# Designing a minibinder against the strand edge of a Bacillus adhesin

The target is an adhesin from Bacillus, or possibly a single domain of it. The site lies at its N-terminal end, where two short strands and their adjoining loops face a 93-residue minibinder.

Target sequence: MTAKTKSGEINIQDHDSKYNLEASSTEGDIDITLSEKPQDAVITGQSAAGDVTIFNEENNNVTIGNGSKKISGKTAAGDVTIETR

Starting binder: SLSEAEKAALMEKLQKEAVAEFEAKAKAKKVTNVKVEVRKDKNGNPVLKVTITNQKGIKSILIVDVIVGDKIIVLIVLKFNDGSEITVLKVHH

In silico complex, binder last:
């Protein structure tokens, strides 16, 4: 699944981490909530001017298992948050 | 010849109209896992927020809201894995 905005905010809830996710914006915040912690994914966040938080830590790249799935959030001015519920 | 305040008001009007049409089309197709709404960002500016409550059946969503000179464009495109889509376009010339 892909989601793209220019200035809009992207809120992805309950994403099944067995599927790829690519979310991007220019100015908007990106919030991604996974239904559970992935077993086999690369999780990436990128922001030029904002904060990136993955699993409650300030990092921008987490590899779990073989990294066969990609879960990513990218913005320029907004914040990227990727968490589990 | 539109002022910045007039452009901002027209953008918000088009955003609201686009959201209303998107929600009507989504309801007609029984799409329940994608919501688009007008929200205020941290600076108080109106932005479109997309909420996807699960990925089931969704291929992609694109939202573009731009001002080019006096022209204002709001576009929402939701594509499904089965090849169907919802498209909403609002333009002020």
């Amino acid at each position: 699944m892909t989601a793209k905005t220019k200035s809009g905010e992207i809120n992805i809830q309950d994403h099944d981490s067995k599927y790829n996710l690519e979310a991007s914006s220019t100015e908007g915040d990106i919030d991604i909530t996974l239904s559970e912690k992935p077993q086999d994914a690369v999780i990436t966040g990128q922001s030029a001017a904002g904060d990136v938080t993955i699993f409650n830590e300030e990092n921008n790249n987490v590899t779990i298992g073989n990294g066969s799935k990609k879960i990513s959030g990218k913005t320029a001015a907004g914040d990227v948050t990727i968490e589990t519920r | 010849s539109l002022s910045e305040a007039e452009k901002a008001a027209l953008m918000e009007k088009l955003q609201k109209e686009a959201v209303a049409e998107f929600e009507a089309k989504a309801k007609a197709k029984k799409v329940t896992n994608v919501k688009v709404e007008v929200r205020k960002d941290k600076n108080g500016n109106p932005v479109l927020k997309v909420t996807i409550t699960n990925q089931k059946g969704i291929k992609s969503i694109l939202i573009v809201d731009v001002i080019v000179g006096d022209k204002i464009i709001v576009l929402i495109v939701l594509k499904f894995n089965d090849g169907s889509e919802i498209t909403v376009l609002k333009v002020h010339h």

Nothing here is measured: the structures are predictions, and each effect reflects how favorably a computation rates the modelled interface.

At the start, the binder's strand 4 forms backbone hydrogen bonds with the target's Glu9, Asn11 and Gln13, while its strand 5 pairs with Thr2, Lys4 and Lys6. Each step mutates the best design so far and is judged against it. All mutations are in the binder, and the target residues discussed all lie between Met1 and Leu21.

## The inner faces of strands 4 and 5

Step 1, I52E/I61L, is predicted to diminish binding. The binder's Ile52 lies against the target's Met1 and Ile12; glutamate keeps the backbone bonds but loses Ile12. Leu61 retains isoleucine's contact with the target's Ala3. A charge beside hydrophobic side chains is the likelier problem, though the two mutations are not separated.

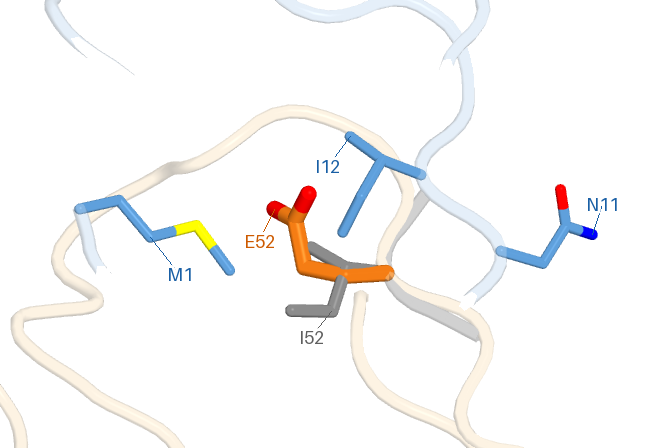
I52E beside the target's Met1, Asn11 and Ile12, with the old side chain gray, the new one orange and target residues blue. Here and below, any dashes link polar atoms that lie close in one sampled model; the description keeps to bonds found in a majority of the models.

In step 2, V50T/L62E leaves predicted binding about the same, and neither mutation is kept. Threonine has valine's shape but swaps a methyl for a hydroxyl, and it loses contact with the target's Ile10 while preserving the strand pairing. Glu62 rests against the target's Lys4, as leucine does.

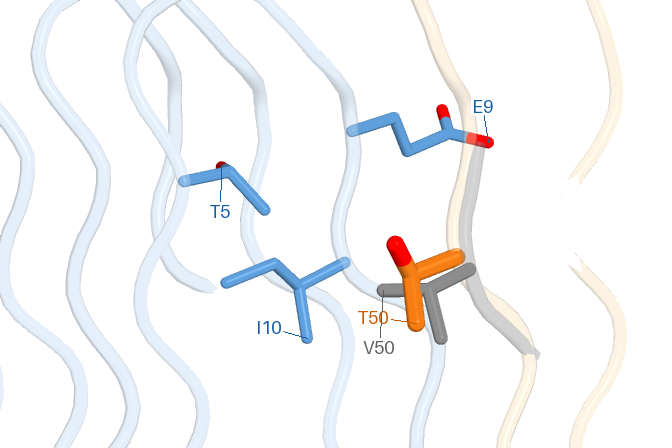
V50T with the target's Thr5, Glu9 and Ile10.

Step 3 combines V50T/I58L/V68D and is predicted to be very harmful. Thr50 again loses Ile10, which the previous step tolerated. Leu58 still touches the target's Met1, and position 68 has no lasting target contact before or after. The contacts don't explain the drop, though aspartate, a poor strand former, may unsettle strand 5.

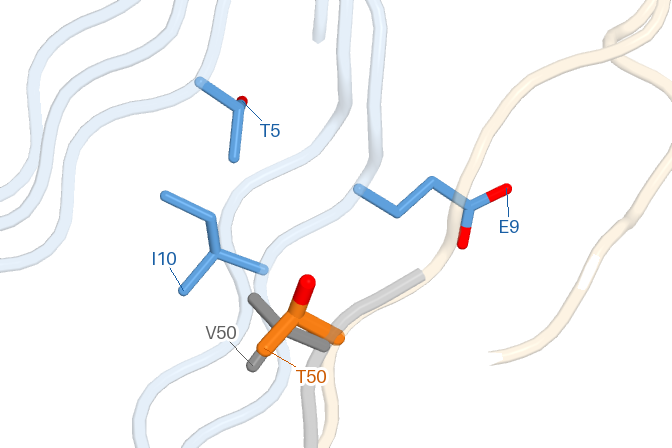
V50T among the target's Thr5, Glu9 and Ile10.

With I52T/I61K/L62K in step 4, predicted binding falls sharply. The variant cannot be placed reliably on the target, so its contacts are unknown. It replaces the isoleucines that meet the target's Met1, Ile12 and Ala3 with polar residues and introduces a positive charge near Lys4, any of which could contribute.

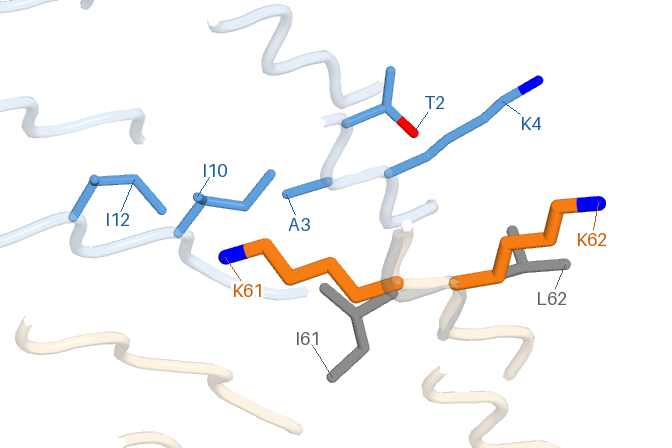
I61K/L62K laid onto the earlier design's pose, with the target's Thr2, Ala3, Lys4, Ile10 and Ile12.

## Surface positions along the paired strands

Step 5, L62E/H93N, is predicted to boost binding and becomes the best design so far. Glu62 keeps leucine's contact with the target's Lys4, and the binder's C-terminal residue has no steady target contact in either form. An acid plausibly suits the neighboring lysine, but no salt bridge appears, and L62E brought no net gain alongside V50T, so the credit is uncertain.

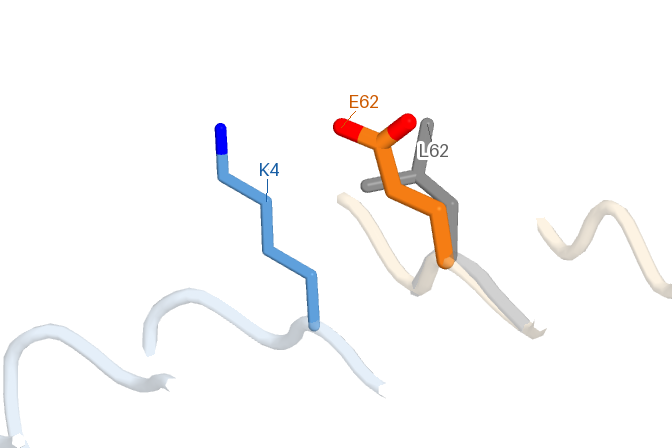
L62E next to the target's Lys4.

T51Q/T53S/K59I, step 6, is predicted to be harmful. Each position keeps its partners: Gln51 meets the target's Asn11, Ser53 grazes Gln13 and Asp14, and Ile59 holds the backbone bond to Thr2. The binder's Val50 loses Ile10, but that loss was tolerated in step 2, leaving the cause unclear.

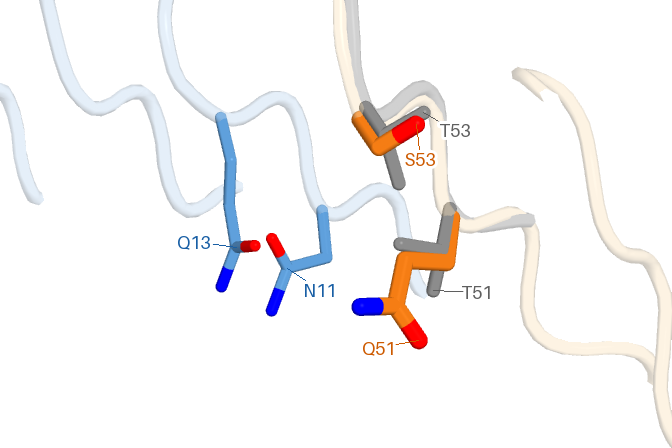
T51Q/T53S with the target's Asn11 and Gln13.

Step 7 introduces I58P/S60D/D65S, which is also expected to diminish binding. Proline only brushes the target's Met1, where isoleucine makes firm contact, and Ser65 gives up aspartate's hydrogen bond to Ser7. Asp60 gains a hydrogen bond to the target's Thr2, and the binder's Arg39 forms a salt bridge with Glu9. These additions apparently cannot offset the losses at both ends of strand 5.

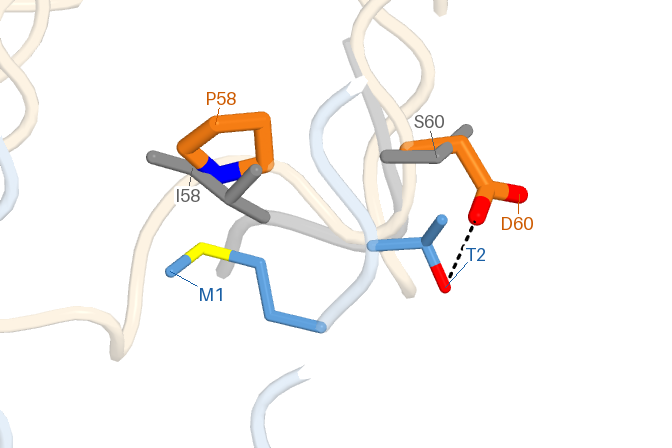
S60D/I58P beside the target's Met1 and Thr2.

For Q55M/K59G/I63K in step 8, the prediction is a large loss of binding. No dependable complex emerges. Beforehand, Gln55 touches the target's Met1, His15 and Tyr19, Lys59 pairs with Thr2, and Ile63 lies against Thr5. Glycine may loosen the start of strand 5, and a long, charged lysine may fit poorly at position 63.

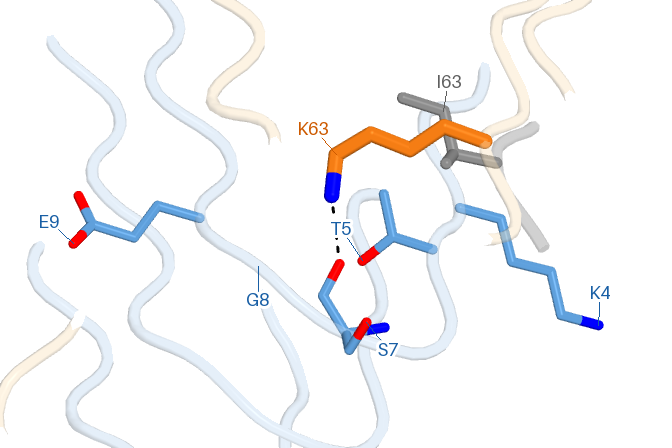
I63K with the target's Lys4, Thr5, Ser7, Gly8 and Glu9.

## Strand 4 and its flanking loops

Step 9, A8K/V50T/T53S, is predicted to be harmless but no help, and is not carried forward. The binder's Lys8, in its first helix, makes no steady target contact, and Ser53 skims the target as threonine does. Thr50 once more loses Ile10. The binder's Lys49 gains a salt bridge to the target's Glu9 while Leu48 loses its backbone bond there, changes that may roughly cancel.

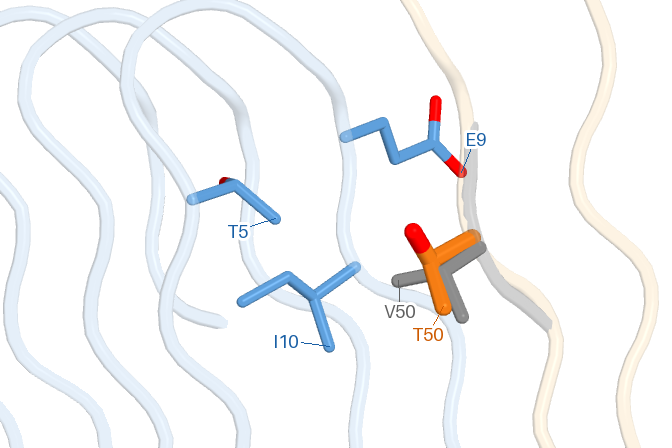
V50T shown against the target's Thr5, Glu9 and Ile10.

In step 10, V50I/N54L/Q55F is predicted to diminish binding. The larger Ile50 meets the target's Thr5 instead of Ile10, and the binder's Ile63 loses Thr5, suggesting crowding between the strands. Leu54 gains a backbone bond to the target's Gln13, but Phe55 lacks glutamine's contact with Tyr19, and the binder's Asp65 no longer bonds to Ser7.

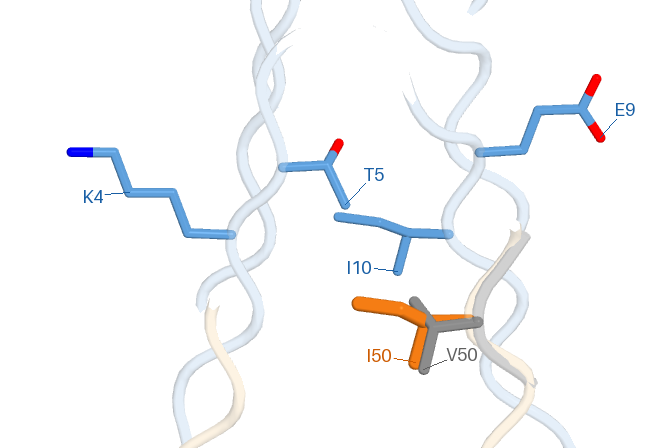
V50I with the target's Lys4, Thr5, Glu9 and Ile10.

K49L/I52Y, step 11, is predicted to be strongly harmful. Leu49 keeps lysine's contact with the target's Glu9 but not with Asn11. Tyr52 looks promising locally, retaining Met1 and Ile12 and adding a hydrogen bond to His15. However, the binder's Val50 and Ile63 lose Ile10 and Thr5, so the bulky ring may be wedging the surfaces apart.

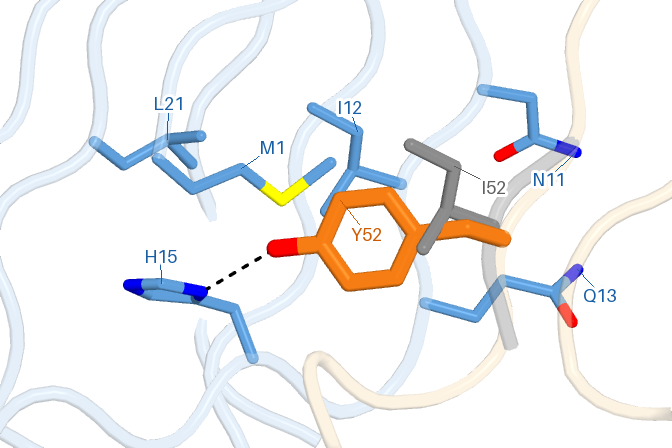
I52Y among the target's Met1, Asn11, Ile12, Gln13, His15 and Leu21.

A steep fall in predicted binding also follows K49L/V50I/E62P in step 12. Leu49 again loses the target's Asn11, and Ile50 again takes Thr5 at the expense of Ile10. Pro62 scarcely reaches Lys4, and its neighbors Ile61 and Ile63 lose the target's Ala3 and Thr5. Proline has no backbone NH and probably distorts the middle of strand 5.

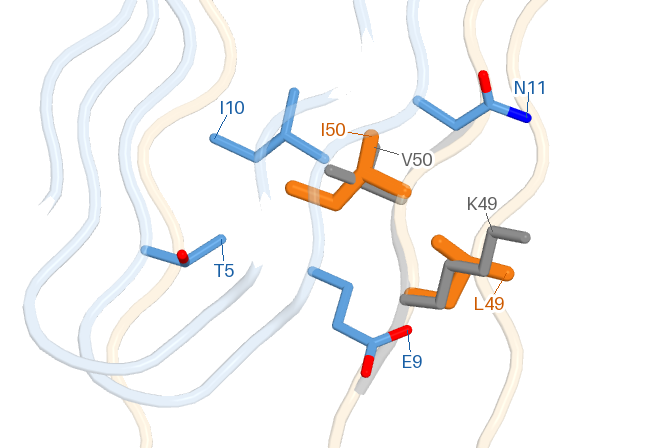
V50I/K49L with the target's Thr5, Glu9, Ile10 and Asn11.

## The center of the interface and the Ser7 loop

Step 13, V50N/I61Q, is predicted to diminish binding greatly. Both amide residues keep their backbone hydrogen bonds, but Asn50 loses the target's Ile10 and Gln61 loses Ala3. Strand pairing alone seems insufficient when polar groups replace the hydrophobic contacts of both strands.

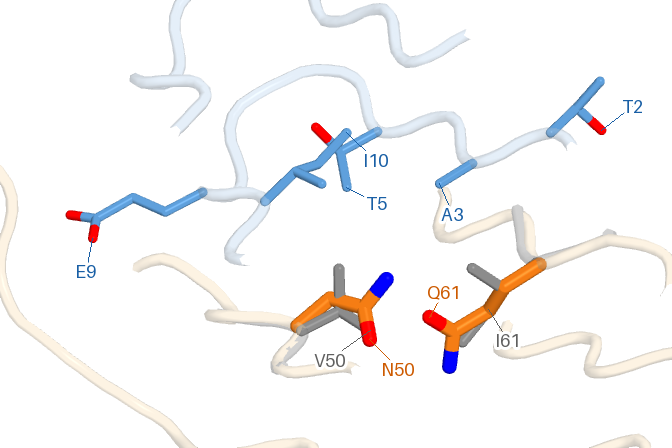
V50N/I61Q with the target's Thr2, Ala3, Thr5, Glu9 and Ile10.

L48I/S60W/I63N in step 14 makes little difference to predicted binding and is set aside. Ile48 keeps the backbone bond to the target's Glu9. Asn63 stays paired but loses Thr5, and the Val50 contact with Ile10 and the Asp65 bond to Ser7 also disappear. Compensation may come from Trp60, which spans the target's Thr2 and Lys4 where serine reaches only Thr2, and from a salt bridge between the binder's Arg39 and Glu9.

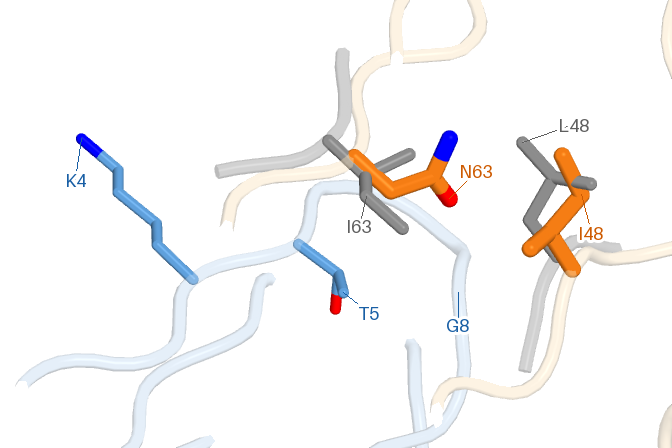
I63N/L48I with the target's Lys4, Thr5 and Gly8.

Step 15, K49P/E62D/V64F, is predicted to be helpful and gives a new best design so far. Pro49 sits against the target's Gly8 and Glu9, whereas lysine meets Glu9 and Asn11, and the binder's Leu48 shifts its backbone hydrogen bond from Glu9 to Ser7. The shorter Asp62 only grazes Lys4, and Phe64 loses valine's contact with Lys6. Since those two give up contact, a proline-shaped loop fitting the target's turn is an attractive explanation, though it is not tested alone.

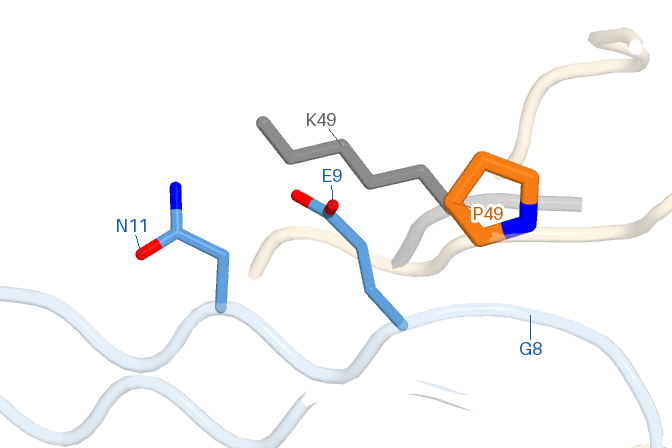
K49P beside the target's Gly8, Glu9 and Asn11.

In step 16, V47I/L48Q/I63V is predicted to be severely harmful. The complex is too uncertain to read. Val47 and Leu48 both engage the target's Ser7 beforehand, and Ile63 touches Thr5. Because step 14 tolerated losing that Thr5 contact, suspicion falls on the changes facing Ser7, perhaps through replacing a leucine that supports the binder's own fold.

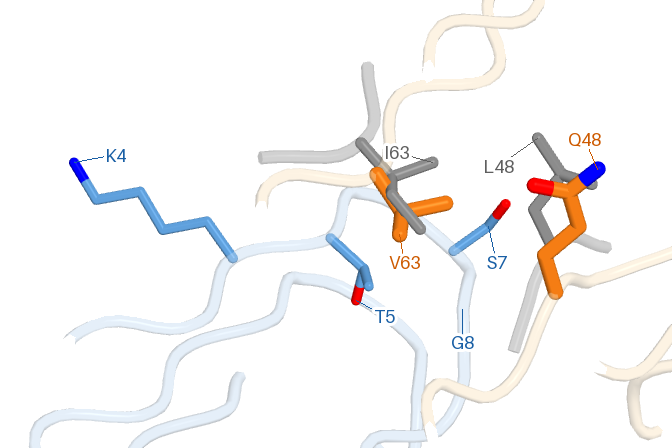
I63V/L48Q with the target's Lys4, Thr5, Ser7 and Gly8.

P49S/I61F/D65G, step 17, is expected to diminish binding markedly. Ser49 hydrogen-bonds to the target's Glu9 and Asn11 but loses Gly8, and the binder's Leu48 switches back from Ser7 to Glu9. Phe61 loses the target's Ala3, perhaps because the ring is too large for that spot, and Gly65 cannot supply aspartate's bond to Ser7. The new polar contacts do not make up the difference.

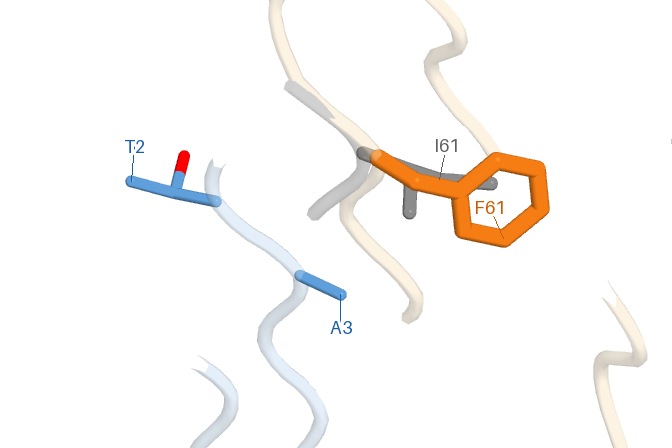
I61F with the target's Thr2 and Ala3.

## Around His15 and Ile12

Step 18, Q55D/F64V/I73T, is predicted to boost binding, and all three mutations join the best design so far. Asp55 gives up glutamine's contact with the target's Tyr19 but keeps Met1 and His15, adding a hydrogen bond to the histidine. A short carboxylate is a natural partner for that ring. Still, the restored Val64 now brushes the target's Lys6, the binder's Thr51 gains Gln13, and Thr73, with no steady target contact, could act through the fold.

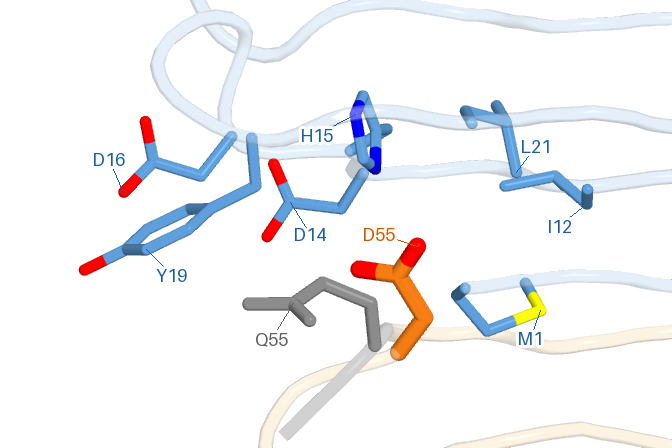
Q55D among the target's Met1, Ile12, Asp14, His15, Asp16, Tyr19 and Leu21.

With P49V/I52T in step 19, a large drop in binding is predicted. Val49 loses the target's Gly8, and the binder's Val47 and Leu48 both let go of Ser7. Thr52 keeps its backbone bonds but touches neither Met1 nor Ile12, presumably being too small and polar to replace isoleucine. Both ends of strand 4 thus lose contacts together.

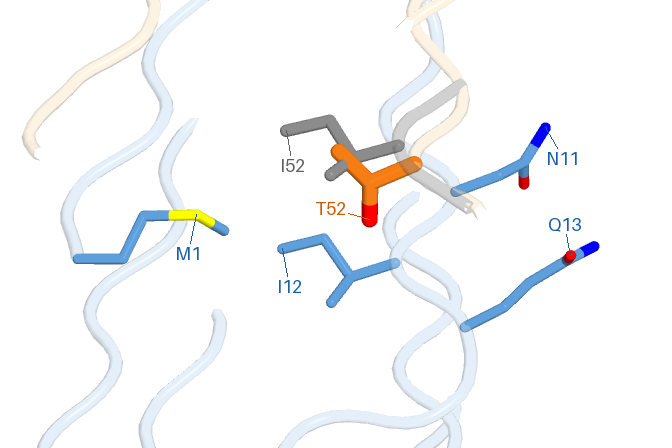
I52T with the target's Met1, Asn11, Ile12 and Gln13.

## The interface as a whole

The best design overall comes from step 18 and differs from the start by K49P/Q55D/L62D/I73T/H93N. It is predicted to bind far better than the starting design, with a confidently modelled interface.

Final binder: SLSEAEKAALMEKLQKEAVAEFEAKAKAKKVTNVKVEVRKDKNGNPVLPVTITNDKGIKSIDIVDVIVGDKITVLIVLKFNDGSEITVLKVHN

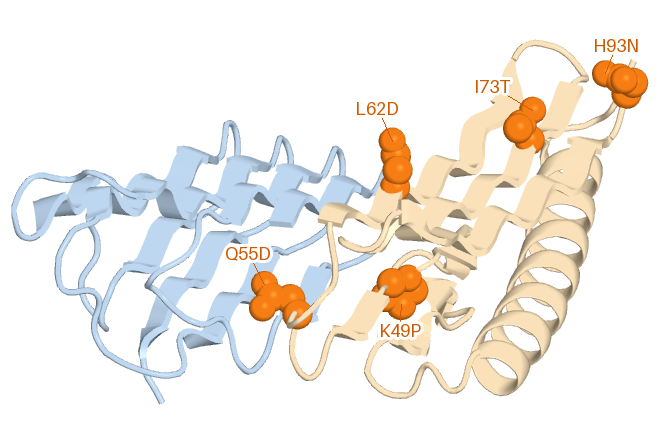
The whole final complex, with the target pale blue, the binder pale orange and side chains that differ from the start as orange spheres.

The predictions favor a binder that pairs with both target strands, through positions 50 and 52 on one side and 59, 61 and 63 on the other, and fills the space between with modestly sized hydrophobic side chains. Ile52 against the target's Met1 and Ile12, and Ile61 against Ala3, look most important: every variant replacing either fares worse, although always with other mutations present. Valine suits position 50 beside Ile10, with threonine tolerated in some combinations. Ile58 covers Met1, and Ile63 meets Thr5, though asparagine is tolerated there in one combination.

Around that core, the predictions favor proline at 49 against the target's Gly8 and Glu9, with Val47, the Leu48 backbone and Asp65 engaging Ser7. They also favor aspartate at 55 beside His15 and an acidic residue at 62 near Lys4, each supported only as part of a group of mutations.

They disfavor polar, charged or aromatic replacements at 52 and 61, extra bulk at 50, and proline or glycine within strand 5. An added hydrogen bond or salt bridge does not appear to repay the loss of a close hydrophobic fit between the paired strands.